# Refining a minibinder against an Acinetobacter TetR-like domain

The target is a TetR-like C-terminal domain-containing protein from Acinetobacter: MVRLTMQIDQALTQAASLSPLEQYRALGQAFLIWAFENPHHFQVISTRTVIDFEGSGLRVSNDKIRRQMRQLLNDAVSSGELVGISAEDALLSTRALAYGLARMNIDGQLQSWDVESGNYLGLAQRLINEQIDRLKR

The starting design is an 82-residue minibinder: MSLPEKMLNFLNIQLKVVKQYVDTDPDAKKYQKRLKKKKKKVKKFLKEHPGNDGNYSDDDKAFLKDIRKFLNEAFEFLLKFI

Here is the predicted structure of the unmutated complex.
Amino acid sequence: MVRLTMQIDQALTQAASLSPLEQYRALGQAFLIWAFENPHHFQVISTRTVIDFEGSGLRVSNDKIRRQMRQLLNDAVSSGELVGISAEDALLSTRALAYGLARMNIDGQLQSWDVESGNYLGLAQRLINEQIDRLKR
Amino acid sequence: MSLPEKMLNFLNIQLKVVKQYVDTDPDAKKYQKRLKKKKKKVKKFLKEHPGNDGNYSDDDKAFLKDIRKFLNEAFEFLLKFI
Repeated sequence: MVRLTMQIDQALTQAASLSPLEQYRALGQAFLIWAFENPHHFQVISTRTVIDFEGSGLRVSNDKIRRQMRQLLNDAVSSGELVGISAEDALLSTRALAYGLARMNIDGQLQSWDVESGNYLGLAQRLINEQIDRLKR
Repeated sequence: MSLPEKMLNFLNIQLKVVKQYVDTDPDAKKYQKRLKKKKKKVKKFLKEHPGNDGNYSDDDKAFLKDIRKFLNEAFEFLLKFI
């Protein structure tokens, strides 16, 4: 998970002067870009039925990313950027949408709906941004 | 999907990734050859066990355990590219 972690860290570094919620947005966009540009790599890490995930290097890297996400959302709640939703619910809902869009892309489901003339990354980026905007006060 | 069908599917997924690196990483080339060999063995296993509901012999269980062990090893190798 070195390349995905590096892309996330680079995005967070570039967003370091922004609010916690805007840093979280940058993290989500970095994931979407990576997953849509690397569909087979995303497929490898999202297919866990036959591997020992708990003993894997994927678990370690995933835990690091999850801690970064949780900290940013906790900070967004503490700063008042998020009101009326817990950091845990915001984390799960935004992760579910981003992960689901990335899976729909590799499963061919976005293509069968003929969405936005094939600009599936652009669609996913917009939907995540709209979701995050709805989480604001 | 049965366990060996899930294993075949994952072998195919791992092959799609590893083939991108075979010209620049000699270990990727070695893993590609090993993955192709295991894929052939799992396809043979599936052909010999049509409609199996999980009643495997001790030899069959040992085979599936070996395939799973290899899939975990190859997975950890591929994480360097992910």

The site combines helical target residues, including His40, His41, Val44 and Leu58, with a loop carrying Thr49, Val50, Ile51 and Asp52. The binder meets it with helices 1 and 3 and its C-terminal tail.

All structures and outcomes here come from computational prediction, not from an assay. Each step makes substitutions in the current lead, the best design so far, and is compared with it.

## Step 1

Binder helix 3 takes Phe75 to Trp and Glu76 to Ser. Phe75 rests on target Val44, Ile51 and Leu58, while Glu76 touches target Ser56 and hydrogen bonds to the Gly57 backbone.

The pair is predicted to weaken binding and is dropped. Trp75 bonds to the target's Val44 backbone but leaves Leu58, Ser76 has no lasting contact, and the binder shifts. Either the larger ring or the lost Gly57 bond could be responsible.

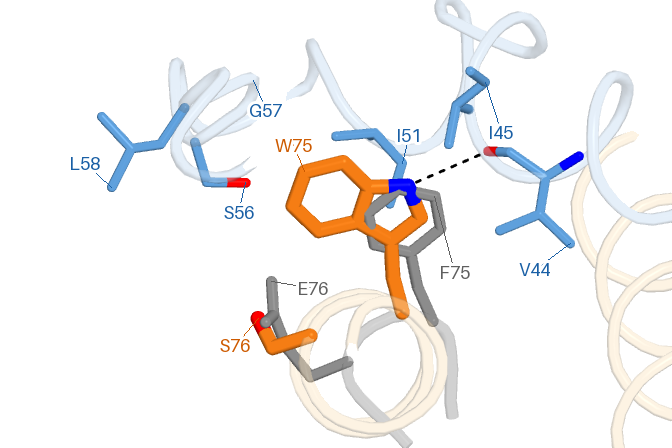
Phe75 to Trp and Glu76 to Ser near target Val44, Ile51 and Gly57, with old side chains gray, new ones orange and target residues blue. Only one of the repeated predictions is pictured each time, with dashes for its possible hydrogen bonds; the discussion ignores those that don't recur across predictions.

## Step 2

The binder's Pro50 to Ala, in a loop with no steady target contact, accompanies Phe75 to Ala, which removes the ring lying on target Val44, Ile51 and Leu58.

This design scores above the start and becomes the current lead. Ala75 touches only Leu58, while binder Arg68 gains packing on target Ile51 and Glu76 on Gly57. A small residue may let helix 3 settle better, though the loop substitution could also contribute.

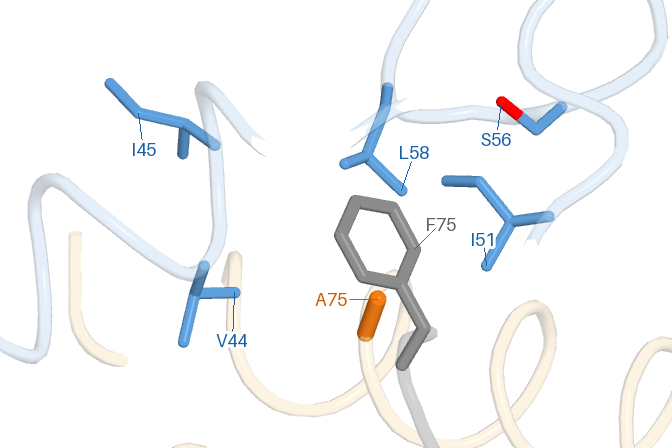
Phe75 to Ala beside target Val44, Ile51 and Leu58.

## Step 3

Next comes binder Glu76 to Asp. The glutamate lies against target Ser56, Gly57 and Leu58, bonding to the Gly57 backbone.

Predicted binding is stronger, so Asp76 is kept. It retains the Ser56 contact and the hydrogen bond, and binder Leu79 now packs on Gly57. The shorter side chain probably makes the same bond with less flexibility and a closer fit.

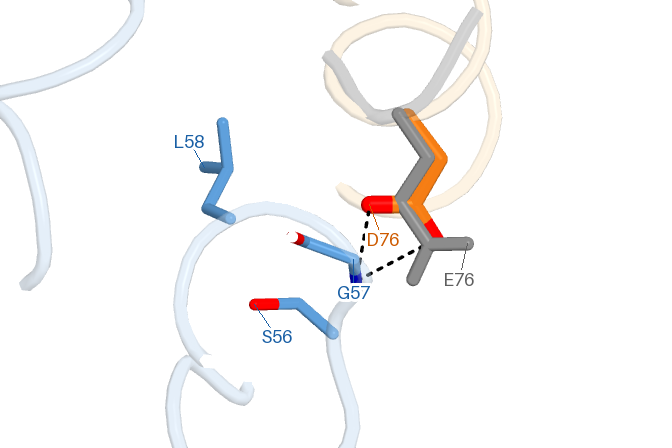
Glu76 to Asp with target Ser56, Gly57 and Leu58.

## Step 4

In binder helix 1, the substitution is Lys6 to Gln. The lysine leans on target Val50.

The change is predicted to be neutral, and Lys6 stays. Gln6 still touches Val50 and adds a hydrogen bond to target Thr49, perhaps one too exposed to improve on bonding with water.

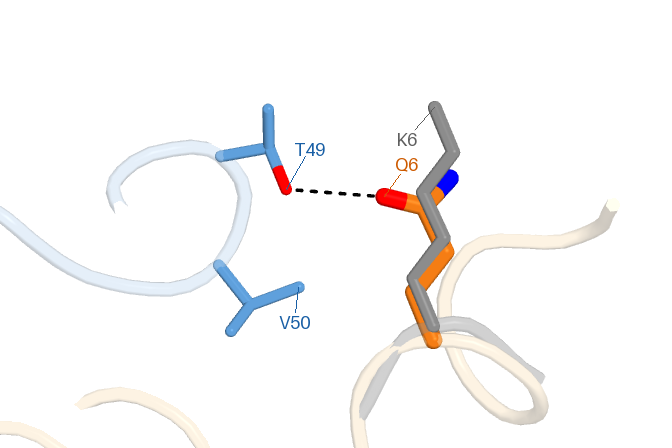
Lys6 to Gln next to target Thr49 and Val50.

## Step 5

Phe81 to Arg alters the end of binder helix 3, where the ring only grazes target Arg3 and His41.

Predicted binding is much weaker, and the substitution is discarded. Arg81 still brushes Arg3, but binder Met7, Arg68 and Leu78 lose their packing on target Val50, Ile51 and Val44, respectively. Such scattered losses suggest that Phe81 supports the binder's own shape.

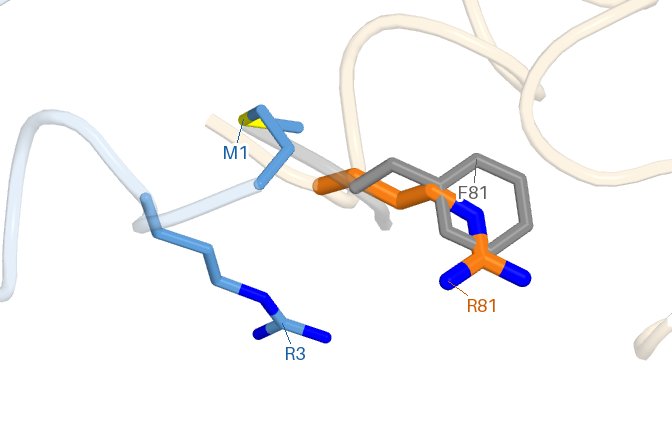
Phe81 to Arg near target Met1 and Arg3.

## Step 6

Binder helix 3 receives Arg68 to Met and Leu71 to Phe. Arg68 packs on target Ile51 and bonds to its backbone, and Leu71 touches target Val50.

The variant scores far below the current lead and is set aside. Both new residues pack on Val50 and Ile51, but the hydrogen bond is gone, as is binder Leu79's contact with target Ser61. The phenyl ring may crowd the loop, although the two effects cannot be separated.

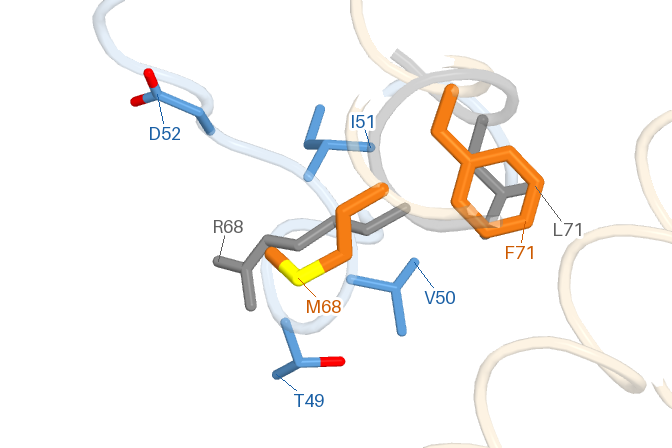
Arg68 to Met and Leu71 to Phe facing target Val50 and Ile51.

## Step 7

Binder Arg68 to Asp puts a short acid in place of the long base that reaches the target's Ile51 backbone.

This is predicted to be strongly deleterious, so Arg68 remains. Asp68 bonds to target Thr49 instead, and helix 1 rearranges its contacts: binder Met7 and Phe10 leave target Val50, and Phe10 also leaves Val44. A carboxylate held so close to the helix may pull the loop out of its usual fit.

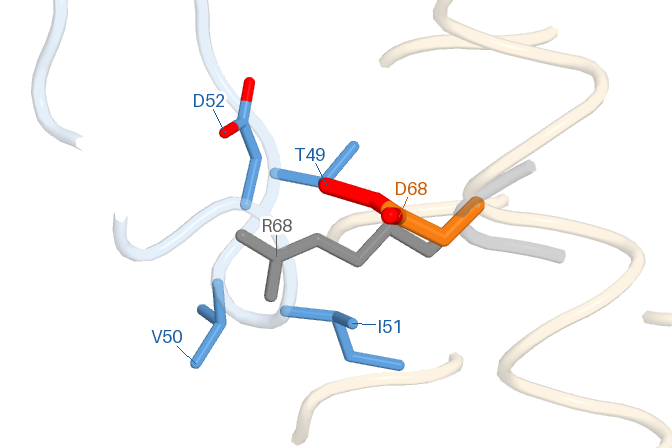
Arg68 to Asp beside target Thr49, Val50 and Ile51.

## Step 8

Asn9 to Asp changes a position in binder helix 1 that has no persistent target contact.

The design scores level with the current lead, which keeps Asn9. Asp9 makes no steady contact either, so its charge probably has little to act on.

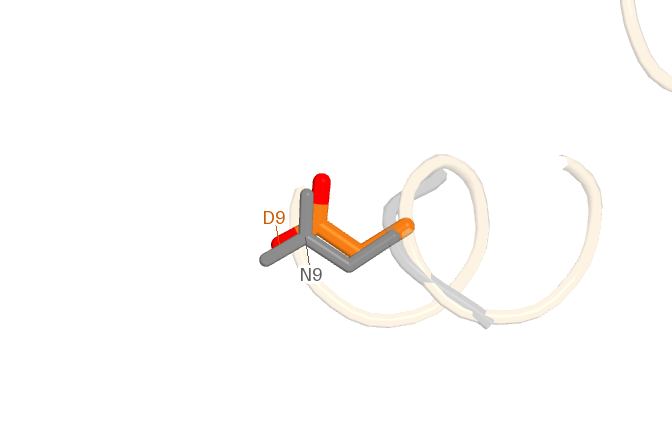
Asn9 to Asp, with no target residue close enough to be drawn.

## Step 9

Binder Ile13 to Val is paired with Phe81 to Leu. Ile13 sits against target Gln43, and Phe81 skims target Arg3 and His41.

Together they are predicted to weaken binding greatly, and neither is kept. Val13 touches both His40 and Gln43, while Leu81 has no lasting target contact. The contacts explain little, but step 5 makes the missing Phe81 ring a suspect.

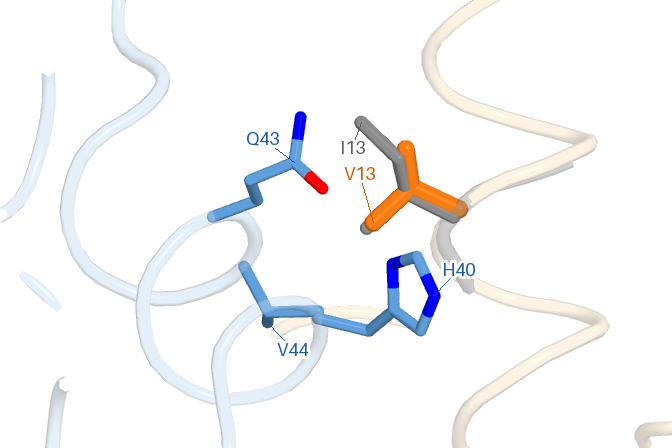
Ile13 to Val near target His40, Gln43 and Val44.

## Step 10

Near the binder's C-terminus, Leu79 to Val joins Phe81 to Asn. Leu79 covers target Gly57, Leu58 and Ser61, whereas Phe81 sits at the fringe by target Arg3 and His41.

Predicted binding is far weaker, and the current lead stands. Val79 keeps Leu58 but trades Gly57 and Ser61 for target Met1, and Asn81 makes no steady contact. Binder Ile82 loses target Ile45, and its backbone bond moves from target Leu4 to Arg3. Either substitution could have displaced the tail.

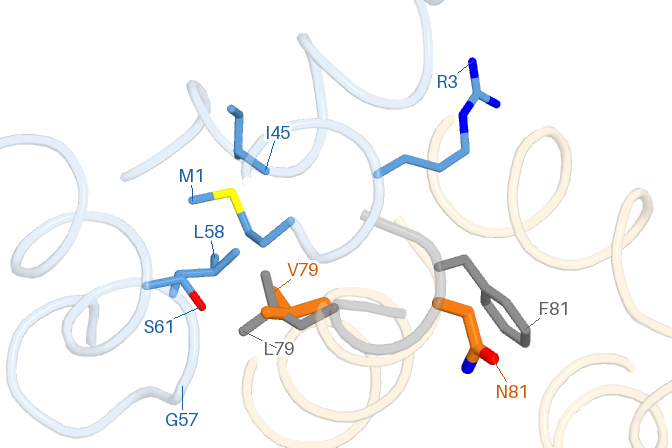
Leu79 to Val and Phe81 to Asn near target Met1, Arg3, Leu58 and Ser61.

## Step 11

Val17 to Met lengthens a residue of binder helix 1 that packs on target His40 and His41.

It scores below the current lead, so Val17 stays. Met17 exchanges His40 for target Val44, while binder Ile82 loses Val44 and Leu79 loses target Ser61. The longer side chain may intrude on space the tail uses.

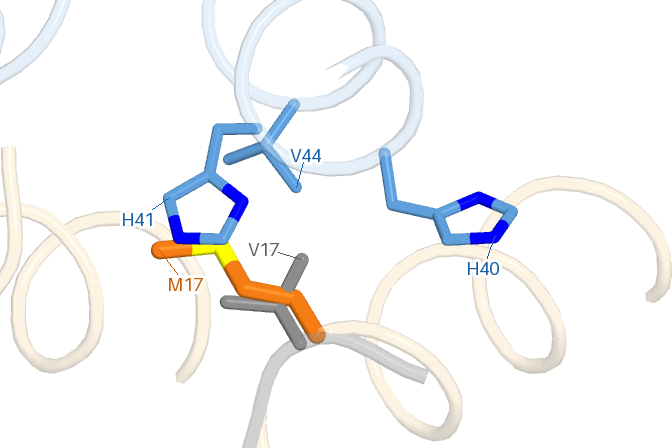
Val17 to Met against target His40, His41 and Val44.

## Step 12

The binder substitutions are Phe10 to Tyr and Asn72 to Thr. Phe10 nestles among target Val44, Thr47, Val50 and Ile51. Asn72 touches target Ile51 and Asp52 and bonds to the Asp52 backbone.

The combination is predicted to be beneficial and becomes the current lead. Tyr10 preserves the ring's packing and adds a hydrogen bond to the Val44 backbone. Thr72 keeps the Asp52 bond and swaps Ile51 for target Ser56. Either the added bond or threonine's compact fit could explain the gain.

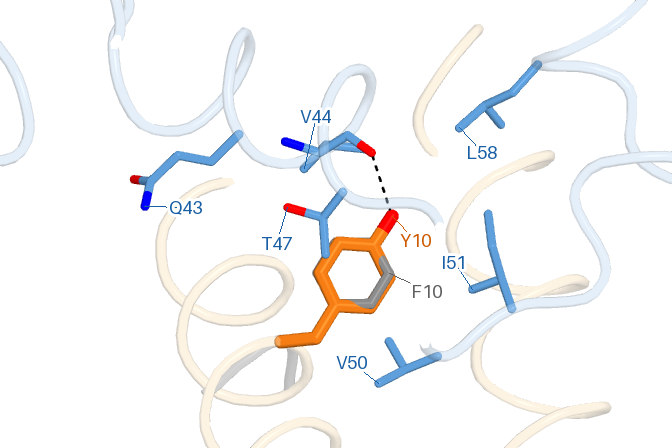
Phe10 to Tyr among target Val44, Thr47, Val50 and Ile51.

## Step 13

Binder Ile13 to Lys places a positive charge where the isoleucine meets target Gln43.

The substitution is predicted to weaken binding and is not adopted. Lys13 still packs on Gln43 but comes close to target Arg103, making charge repulsion a likely cause. Binder Ile82 also loses target Val44.

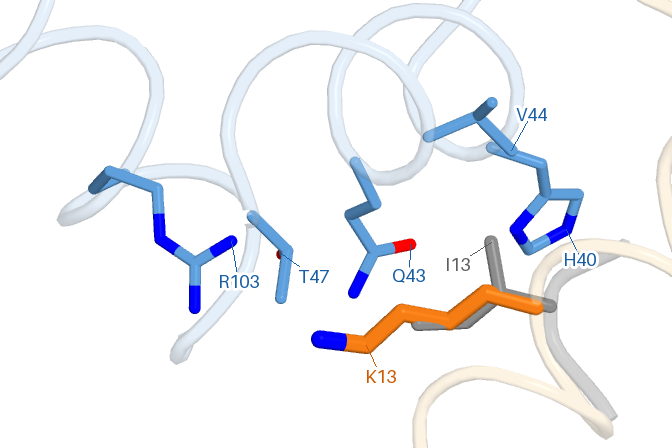
Lys13 replacing Ile13 near target Gln43 and Arg103.

## Step 14

Binder Tyr10 to Phe comes with Arg68 to Phe. Tyr10 bonds to the target's Val44 backbone, and Arg68 bonds to the Ile51 backbone while packing on Ile51 and Asp52.

Predicted binding is about the same, leaving the current lead in place. Both bonds disappear, but Phe10 retains the packing of Tyr10, and Phe68 covers target Val50, Ile51 and Asp52. Either these bonds add little or the new packing compensates.

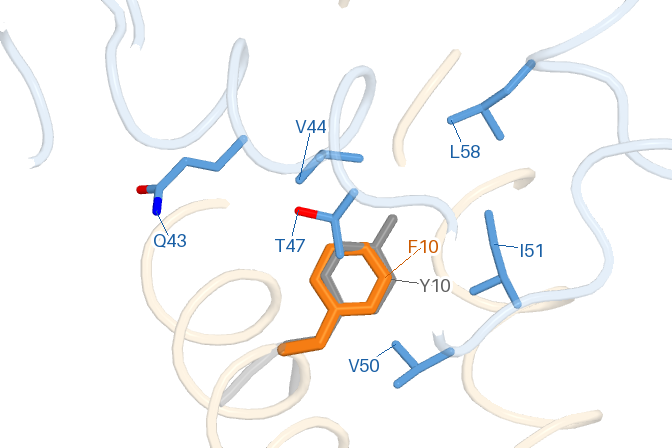
Tyr10 to Phe beside target Val44, Thr47, Val50 and Ile51.

## Step 15

Binder Lys6 to Gln returns in a design where the lysine only brushes target Thr49 and Val50.

The effect is predicted to be neutral, and Lys6 is retained. Gln6 again bonds to Thr49, reinforcing the impression that this peripheral bond is worth little.

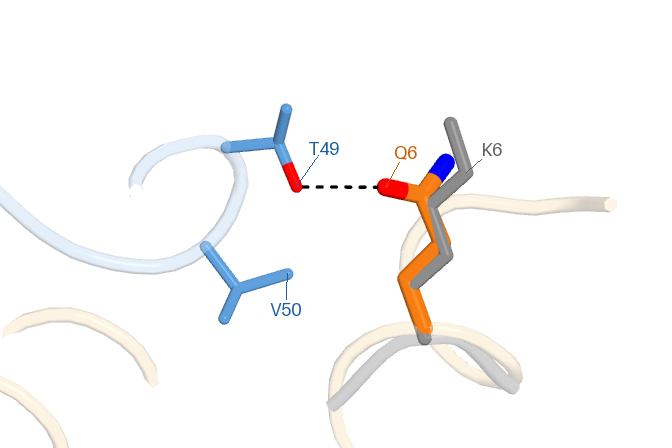
Lys6 to Gln by target Thr49 and Val50.

## Step 16

Binder Arg68 to Glu reverses the charge of the residue that touches target Asp52 and bonds to the Ile51 backbone.

The variant scores on a par with the current lead and is not carried forward. Glu68 keeps only the packing on Ile51. Its extra length may spare it the trouble Asp68 had in step 7, though positions 10 and 72 have also changed since then.

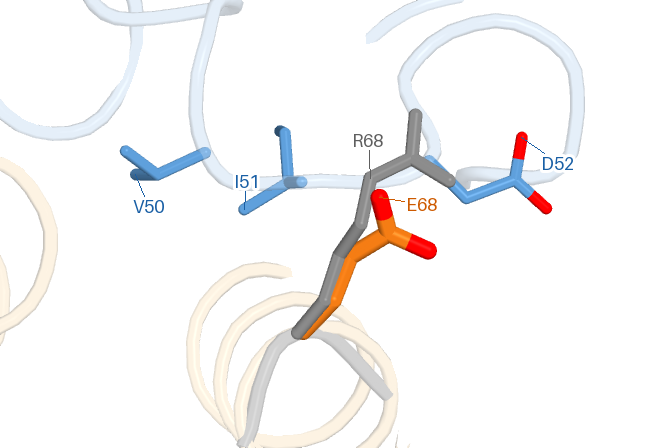
Arg68 to Glu near target Val50, Ile51 and Asp52.

## Step 17

Binder Arg68 to Lys keeps the positive charge beside target Ile51 and Asp52 but removes the guanidinium group.

Predicted binding is essentially unchanged, and Arg68 stays. Lys68 packs on both residues without the backbone bond, which therefore looks dispensable in this design.

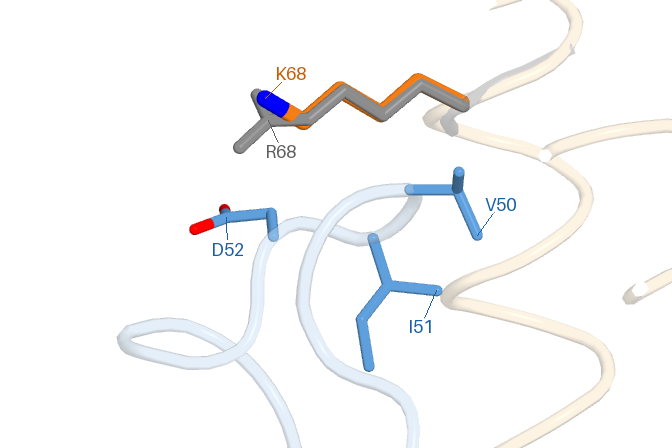
Arg68 to Lys alongside target Val50, Ile51 and Asp52.

## What this target wants

The best design overall comes from step 12: MSLPEKMLNYLNIQLKVVKQYVDTDPDAKKYQKRLKKKKKKVKKFLKEHAGNDGNYSDDDKAFLKDIRKFLTEAADFLLKFI

It carries Phe10 to Tyr, Pro50 to Ala, Asn72 to Thr, Phe75 to Ala and Glu76 to Asp. It scores far above the start, with a confidently predicted interface.

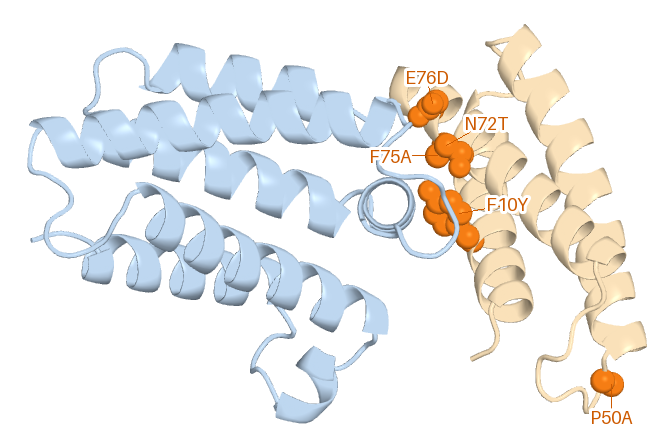
The final complex, with the target pale blue, the binder pale orange and side chains that differ from the start as orange spheres.

In binder helix 1, the predictions favor an aromatic ring at position 10, set among target Val44, Thr47, Val50 and Ile51. Compact nonpolar residues suit the neighboring surface, with Ile13 on target Gln43 and Val17 on His40 and His41.

In helix 3, they favor short side chains: Thr72 and Asp76 bond to the backbone of target Asp52 and Gly57, and Ala75 rests on Leu58. Only Asp76 shows its predicted benefit in isolation. Beyond these, binder Leu79 covers target Gly57, Leu58 and Ser61, and Ile82 packs on target Trp34, His41, Val44 and Ile45. Binder Phe81 is worth keeping despite its faint contacts, since every design without it scores far lower.

Binder positions 6 and 9 tolerate the polar swaps tried, and position 68 accepts Lys or Glu in the best design. The predictions argue against Asp at 68, Met at 17, a positive charge at 13, and the paired changes that put larger rings at 71 or 75.